Q: What are the starting sequences?

A: The target is an Acinetobacter protein containing a C-terminal domain of the microcin J25-processing protein McjB.

Target: MIGLEKLNKDVAYFMDAFFKVAKDGFNFDLLNDFPIACCKFSSMLLARFLIEKQRYDATDLLIVMGQCKKDHLQLHLWLEFQGTICDITAGQFEDAPKNVIISNQSSWHSRFHIVEKTFPIISFDEYWGNFDEPVLEQDYQLIVSHIGRYSTIPILGDKNKKKNDFC

Starting minibinder: MRERVKELFKRVKERAKELSEKAGDLRVTIHPKSKPDDERAEEAFERILEILKSPDPREAIREIKRLANKVGFLEPIVI

This is the structural model for those sequences.
């Protein structure tokens, strides 16, 4: 059972790996300006990480699309886990209380009408940068290449996994 | 994808960034979500470049969203 404390740790683990990517090192150029204008794609990357590497149940995760109540042109997307908001790009907004918001009660998010919740798409084979490369898939693999062994728990023999397996 | 289409897409990205700077609270980026044939891509990007000349950033964003919905292979992201 995954609680708020584990969700916070796993998101932090993802973000640590994300920021280990060198300056301008992302193949999807949008990600090089994180957190600006990459709310959808960064949420998709996070969702895939949580499902594939941290063994979250995919049916517990939703990509949420919000439309700003005061400006209907402004859309913002974030991840939701079992009703808990997991917004890793809130920091692009000047008035956000934090750069990353993980909360089951976020008053800041009440500024949005929820217009859609969809299960995350985690196959990235069709996302192309410059129309000739699967840049989102490439960047996911780049991020996970910076992941250390997060889930090493002594009870499960995780020290042997560190010797034999490194994410 | 041919060099012409790649050059147009580079220009679209540059102009969208300039428009975002003028729009203040809004930022628009334009991204492929599937691979079109070269003729469809060229036509769409030339139309977007014309839209991006608008003195009204918010109307330009609306027109880009309409165009992206019509053509199906682009995803504008507006923050």
């Amino acid at each position: 059972m995954i609680g708020l404390e584990k969700l916070n740790k796993d998101v932090a683990y993802f973000m640590d790996a994300f920021f280990k990517v060198a300056k301008d090192g992302f193949n999807f150029d949008l990600l090089n300006d994180f957190p600006i204008a990459c709310c959808k794609f960064s949420s998709m990357l996070l969702a895939r990480f949580l499902i594939e590497k941290q063994r979250y149940d995919a049916t517990d995760l939703l990509i949420v699309m919000g439309q700003c109540k005061k400006d209907h042109l402004q859309l913002h997307l974030w991840l939701e886990f079992q009703g808990t908001i997991c917004d890793i790009t809130a920091g692009q907004f000047e008035d956000a209380p934090k750069n990353v918001i993980i909360s089951n009660q976020s008053s800041w998010h009440s500024r949005f009408h929820i217009v859609e919740k969809t299960f995350p798409i985690i196959s990235f084979d069709e996302y192309w940068g410059n129309f000739d490369e699967p840049v989102l898939e490439q960047d996911y693999q780049l991020i996970v290449s910076h992941i250390g062994r997060y889930s090493t728990i002594p009870i499960l023999g995780d020290k042997n996994k560190k010797k034999n397996d490194f994410c | 994808m041919r060099e012409r289409v790649k050059e147009l897409f580079k220009r679209v990205k540059e102009r969208a960034k300039e428009l975002s700077e003028k729009a203040g609270d809004l930022r628009v980026t334009i991204h492929p979500k599937s691979k079109p044939d070269d003729e469809r891509a060229e036509e769409a990007f030339e139309r977007i470049l014309e839209i991006l000349k608008s003195p009204d950033p918010r109307e330009a964003i609306r027109e880009i969203k309409r165009l992206a919905n019509k053509v199906g292979f682009l995803e504008p992201i507006v923050i």

All structures and outcomes here are computed, with no lab measurement behind them.

Q: How does the binder sit?

A: Its V5, F9, P32, P36 and F45 gather around target F131, while its H31 meets target F28, L30 and F41. Its third helix lies against target L73, and its tail runs beside target L75. Each design makes swaps in the incumbent, the best binder so far.

Q: Binder R27 touches target I36, loop neighbours K35 and P36 meet target F131, and K35 also grazes target W128. With R27->H, K35->L and P36->A, would predicted binding stay the same?

A: Yes, it would, so the incumbent stays. H27 keeps the I36 contact, L35 skims W128 and A36 has no steady partner. The original side chains seem dispensable.

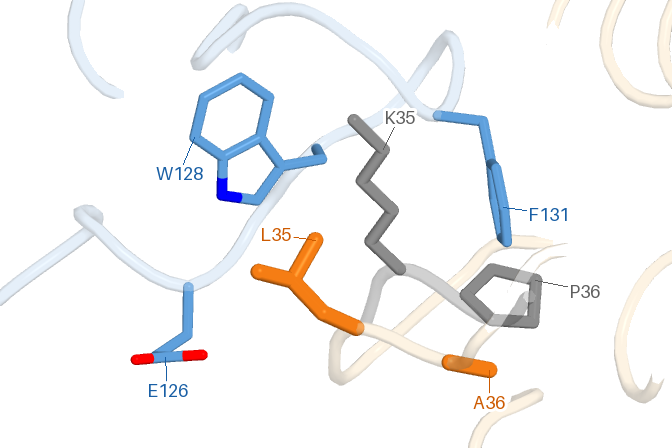
K35->L and P36->A near target E126, W128 and F131, with old side chains gray, new ones orange and target residues blue. These views use one predicted model apiece and draw its polar contacts as dashes; the text counts only contacts that most of the models share.

Q: Binder H31 touches target F28, L30 and F41, and P32 touches target F131. Does H31->V with P32->V outperform the incumbent?

A: No, predicted performance is on par, and neither is kept. The valines retain those partners except L30. Binder K65 gains a hydrogen bond to target L73's backbone, perhaps offsetting lost contacts with target N130.

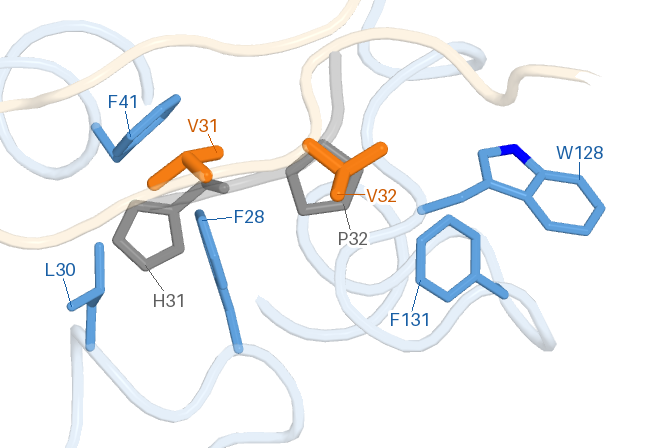
H31->V and P32->V beside target F28, L30, F41, W128 and F131.

Q: Binder H31 sits in that hydrophobic patch, helix residue R62 rests on target L73, and terminal I79 meets target A37 and Q92. Would H31->F, R62->E and I79->V be expected to raise or lower binding?

A: Neither, most likely, so the incumbent stands. F31 touches L30 and F41, and V79 touches Q92 and target F93. E62 still reaches L73, suggesting that contact needs no positive charge.

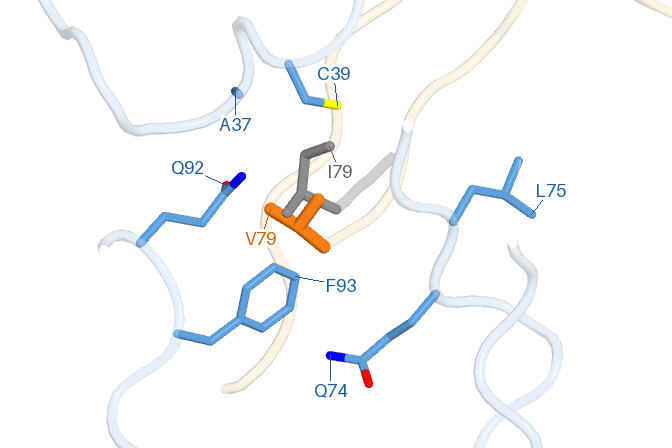
I79->V among target A37, L75, Q92 and F93.

Q: Binder K13 bonds with target D29 and N130, R27 touches target I36, and E75 forms a salt bridge with target K40. Would K13->E, R27->P and E75->D leave modelled binding unchanged?

A: Yes, by prediction, and none carries forward. E13 loses both partners, P27 shifts to target A37, and D75 preserves the bridge. K13's bonds appear expendable.

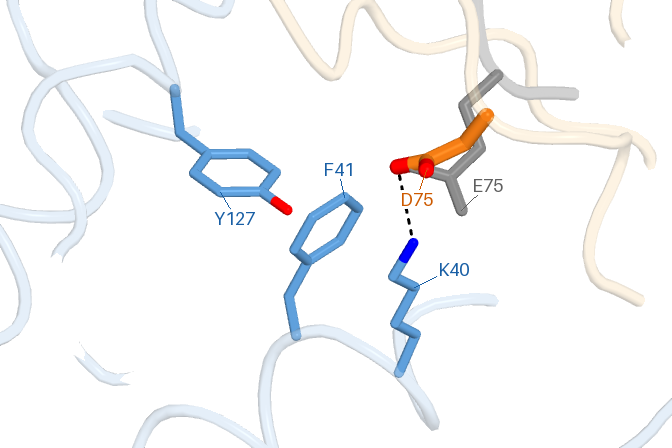
E75->D near target K40, F41 and Y127.

Q: Binder E75 pairs with target K40, and I79 contacts target A37 and Q92. Does E75->Y with I79->T beat the incumbent?

A: No, they are modelled as level, so the incumbent remains. Y75 lies against target K40 and M65, possibly compensating for the lost salt bridge. T79 only brushes its surroundings.

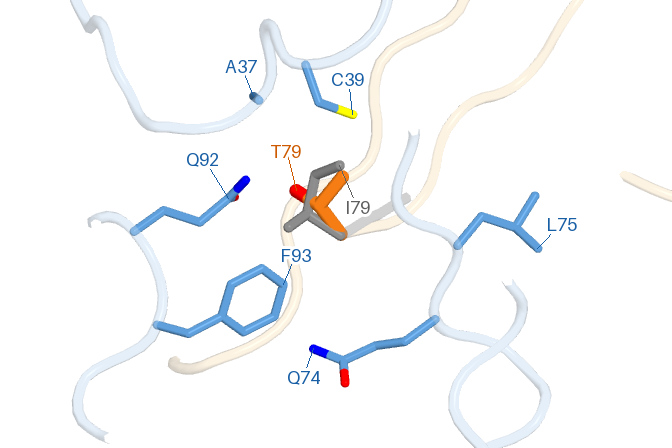
I79->T among target A37, C39, Q74, L75 and Q92.

Q: Binder F9, in the first helix, touches target N130 and F131. R58, in the third, bridges to target D71 and leans on L73. Which way would F9->Y with R58->E move computed binding?

A: Sharply down, the prediction says, and both are dropped. No reliable binding arrangement emerges. Glutamate may repel D71, but the tyrosine could also contribute.

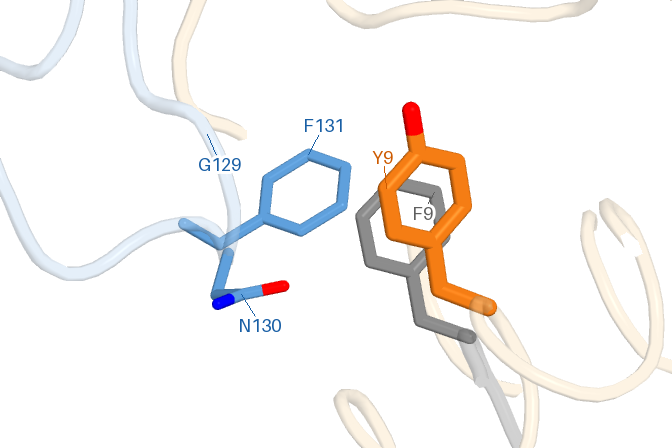
F9->Y beside target G129, N130 and F131.

Q: If R58->N, at that contact with target D71 and L73, were the only difference, would predicted binding stay the same?

A: No, it is expected to fall, and the swap is discarded. The binder's placement is again uncertain. Short, neutral asparagine suggests that arginine's charge, reach or both matter here.

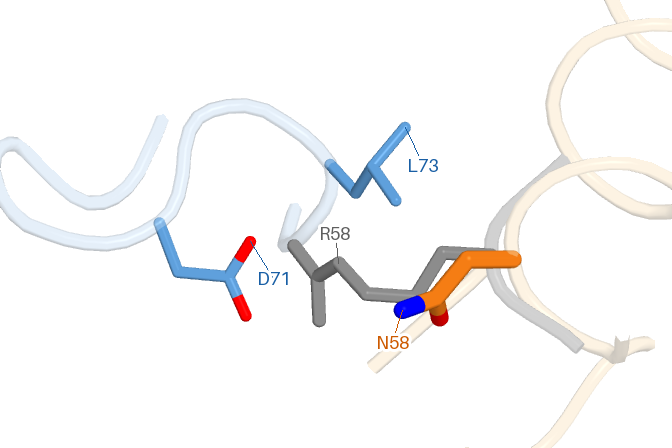
R58->N beside target D71 and L73.

Q: Binder loop residue L26 rests against target L73 and Q74, and E75 pairs with target K40. Does L26->A with E75->K outperform the incumbent?

A: No, it is predicted to fare far worse, with no dependable placement, and is dropped. Alanine removes hydrophobic bulk and lysine may repel K40; either could be responsible.

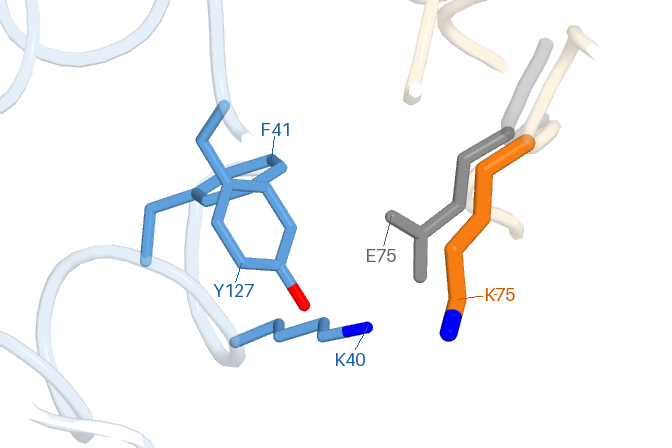
E75->K near target K40, F41 and Y127.

Q: Binder H31 meets target F28, L30 and F41, while third-helix K65 grazes target L73 and L75. Is H31->V with K65->R predicted to raise or lower binding?

A: Raise it greatly, by prediction, making this the incumbent. V31 touches F28 and F41. R65 hydrogen-bonds to L73's backbone and lies along L75, while binder E75 gains a hydrogen bond to target Y127. Arginine's long, hydrogen-bonding side chain plausibly helps, since V31 appeared earlier without a gain, but neither swap is tested alone.

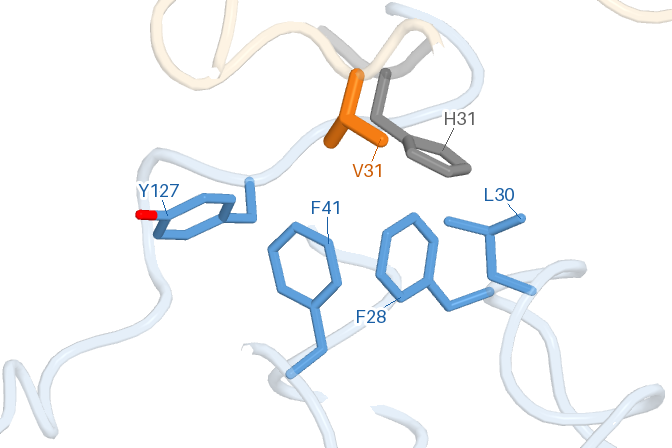
H31->V among target F28, L30, F41 and Y127.

Q: Binder F9 now touches target G129 and F131. Would F9->E alone be expected to leave binding unchanged?

A: No, modelled binding decreases, so F9 stays. E9 still touches F131 and hydrogen-bonds to its backbone, but a charged group probably suits this aromatic neighbour less well.

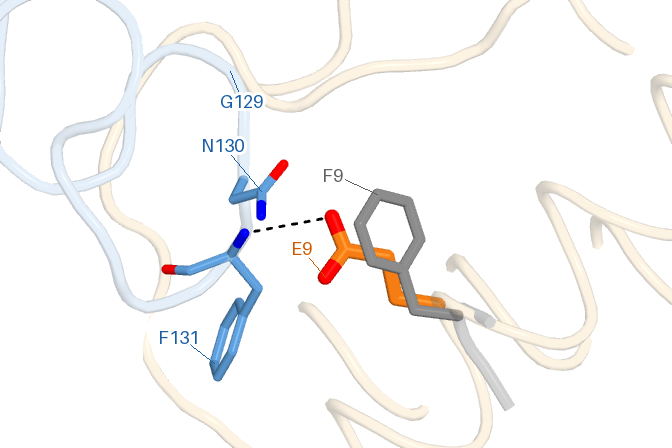
F9->E beside target G129, N130 and F131.

Q: Binder S34, in a loop, grazes target E126; A41, in the second helix, grazes target F131; and I79 now shares a backbone hydrogen bond with target L75. Do S34->G, A41->V and I79->L together beat the incumbent?

A: Yes, they are predicted to, and all carry forward. G34 bonds backbone to backbone with E126, perhaps helped by glycine's flexibility, and the larger V41 reaches F131. L79's backbone bonds with target A37, C38, C39, L75 and Q92, and the residue nestles against target Q74 and F93. The credit cannot be divided.

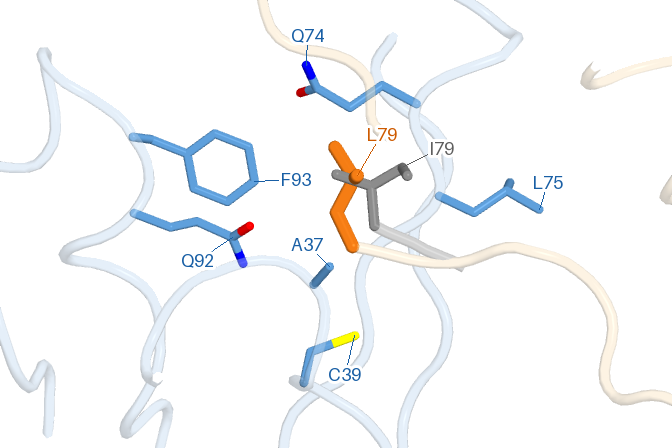
I79->L among target A37, C39, Q74, L75, Q92 and F93.

Q: Binder R2, in the first helix, skims target N130, F131 and D132, and V31 touches target F28 and F41. Which way would R2->H with V31->L move predicted binding?

A: Far down, computationally, so neither is kept. Yet H2 touches F131 and hydrogen-bonds to D132, and L31 adds target L30. The contacts don't explain the drop.

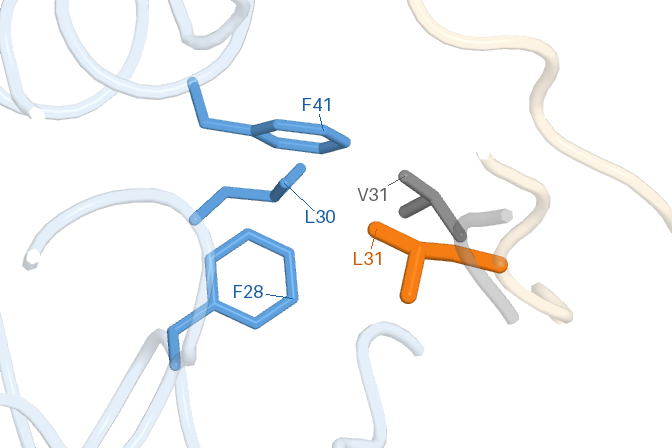
V31->L beside target F28, L30 and F41.

Q: Binder G34 bonds with target E126, and L79 holds that backbone network around target A37. With G34->F and L79->W, would modelled binding stay the same?

A: No, it is expected to fall steeply, and the incumbent stays. F34 keeps the E126 bond, but W79 loses the network, touching target I36, A37 and Q92 instead. Tryptophan may be too bulky, though F34 could share the blame.

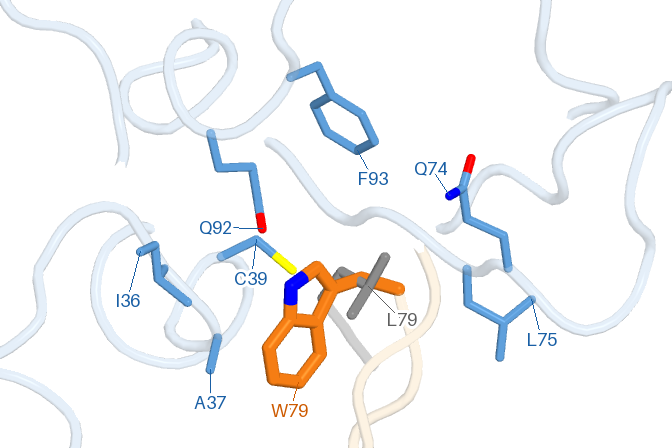
L79->W among target I36, A37, C39, L75, Q92 and F93.

Q: Binder R65 engages target L73 and L75, and L79 anchors the tail around target A37. Does R65->L with L79->V outperform the incumbent?

A: No, it underperforms in the prediction and is set aside. L65, whose side chain cannot hydrogen-bond, only skims L73, and V79 retains just A37. Either loss could matter, although valine was tolerated earlier, before the tail had its network.

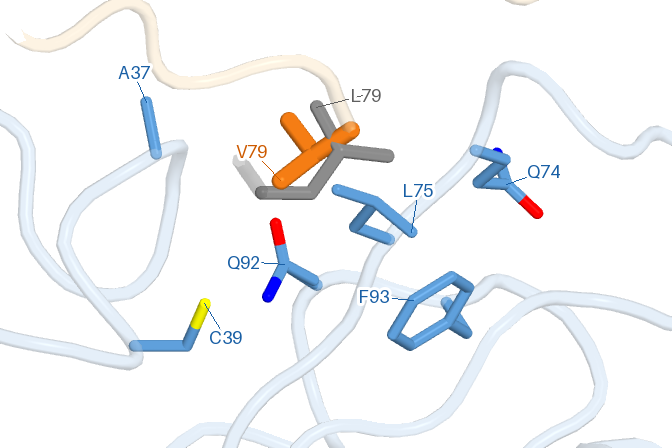
L79->V among target A37, C39, Q74, L75, Q92 and F93.

Q: Binder loop residue P32 touches target F131. Would P32->V alone be expected to raise or lower binding?

A: Raise it, the prediction says, and this design becomes the incumbent. V32 keeps that contact, while binder F9 regains F131 and V31 reaches target L30. Replacing rigid proline may let the loop settle. The earlier design containing V32 was level, so context seems to matter.

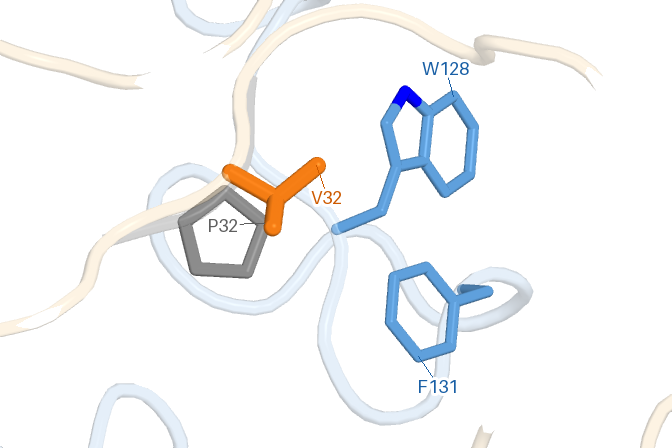
P32->V beside target W128 and F131.

Q: Which design is best overall?

A: This last one, predicted to bind far better than the start, with a confidently modelled interface. It carries H31->V, P32->V, S34->G, A41->V, K65->R and I79->L.

Final binder: MRERVKELFKRVKERAKELSEKAGDLRVTIVVKGKPDDERVEEAFERILEILKSPDPREAIREIRRLANKVGFLEPIVL

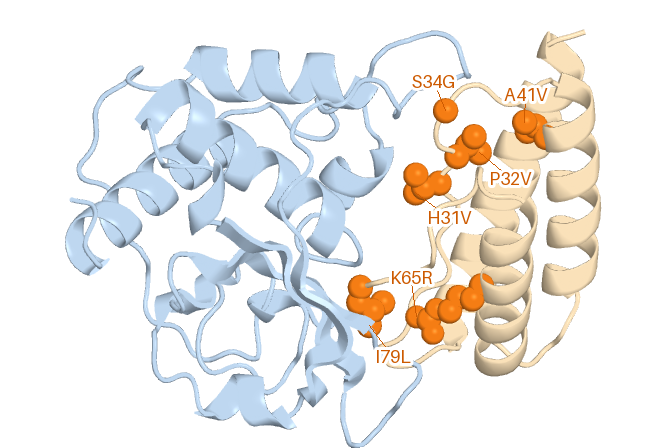
The final complex, with the target pale blue, the binder pale orange and changed side chains as orange spheres.

Q: What does this target want from a binder?

A: The predictions favor hydrophobic side chains around target F131, including binder F9, V32, V41 and F45, and valine at binder 31 against target F28, L30 and F41. They favor arginine at 58 for target D71, with L26 and R65 against target L73. The best design also has G34 bonding with target E126, E75 pairing with target K40, and leucine at 79 with its backbone bonded to target A37 through C39.

The clearest things to avoid are glutamate at binder 9 and asparagine at 58. Tyrosine at 9, glutamate at 58, alanine at 26, lysine at 75, histidine at 2, leucine at 31 or 65, phenylalanine at 34, and tryptophan or valine at 79 are suspect, though their predicted losses come only in combinations.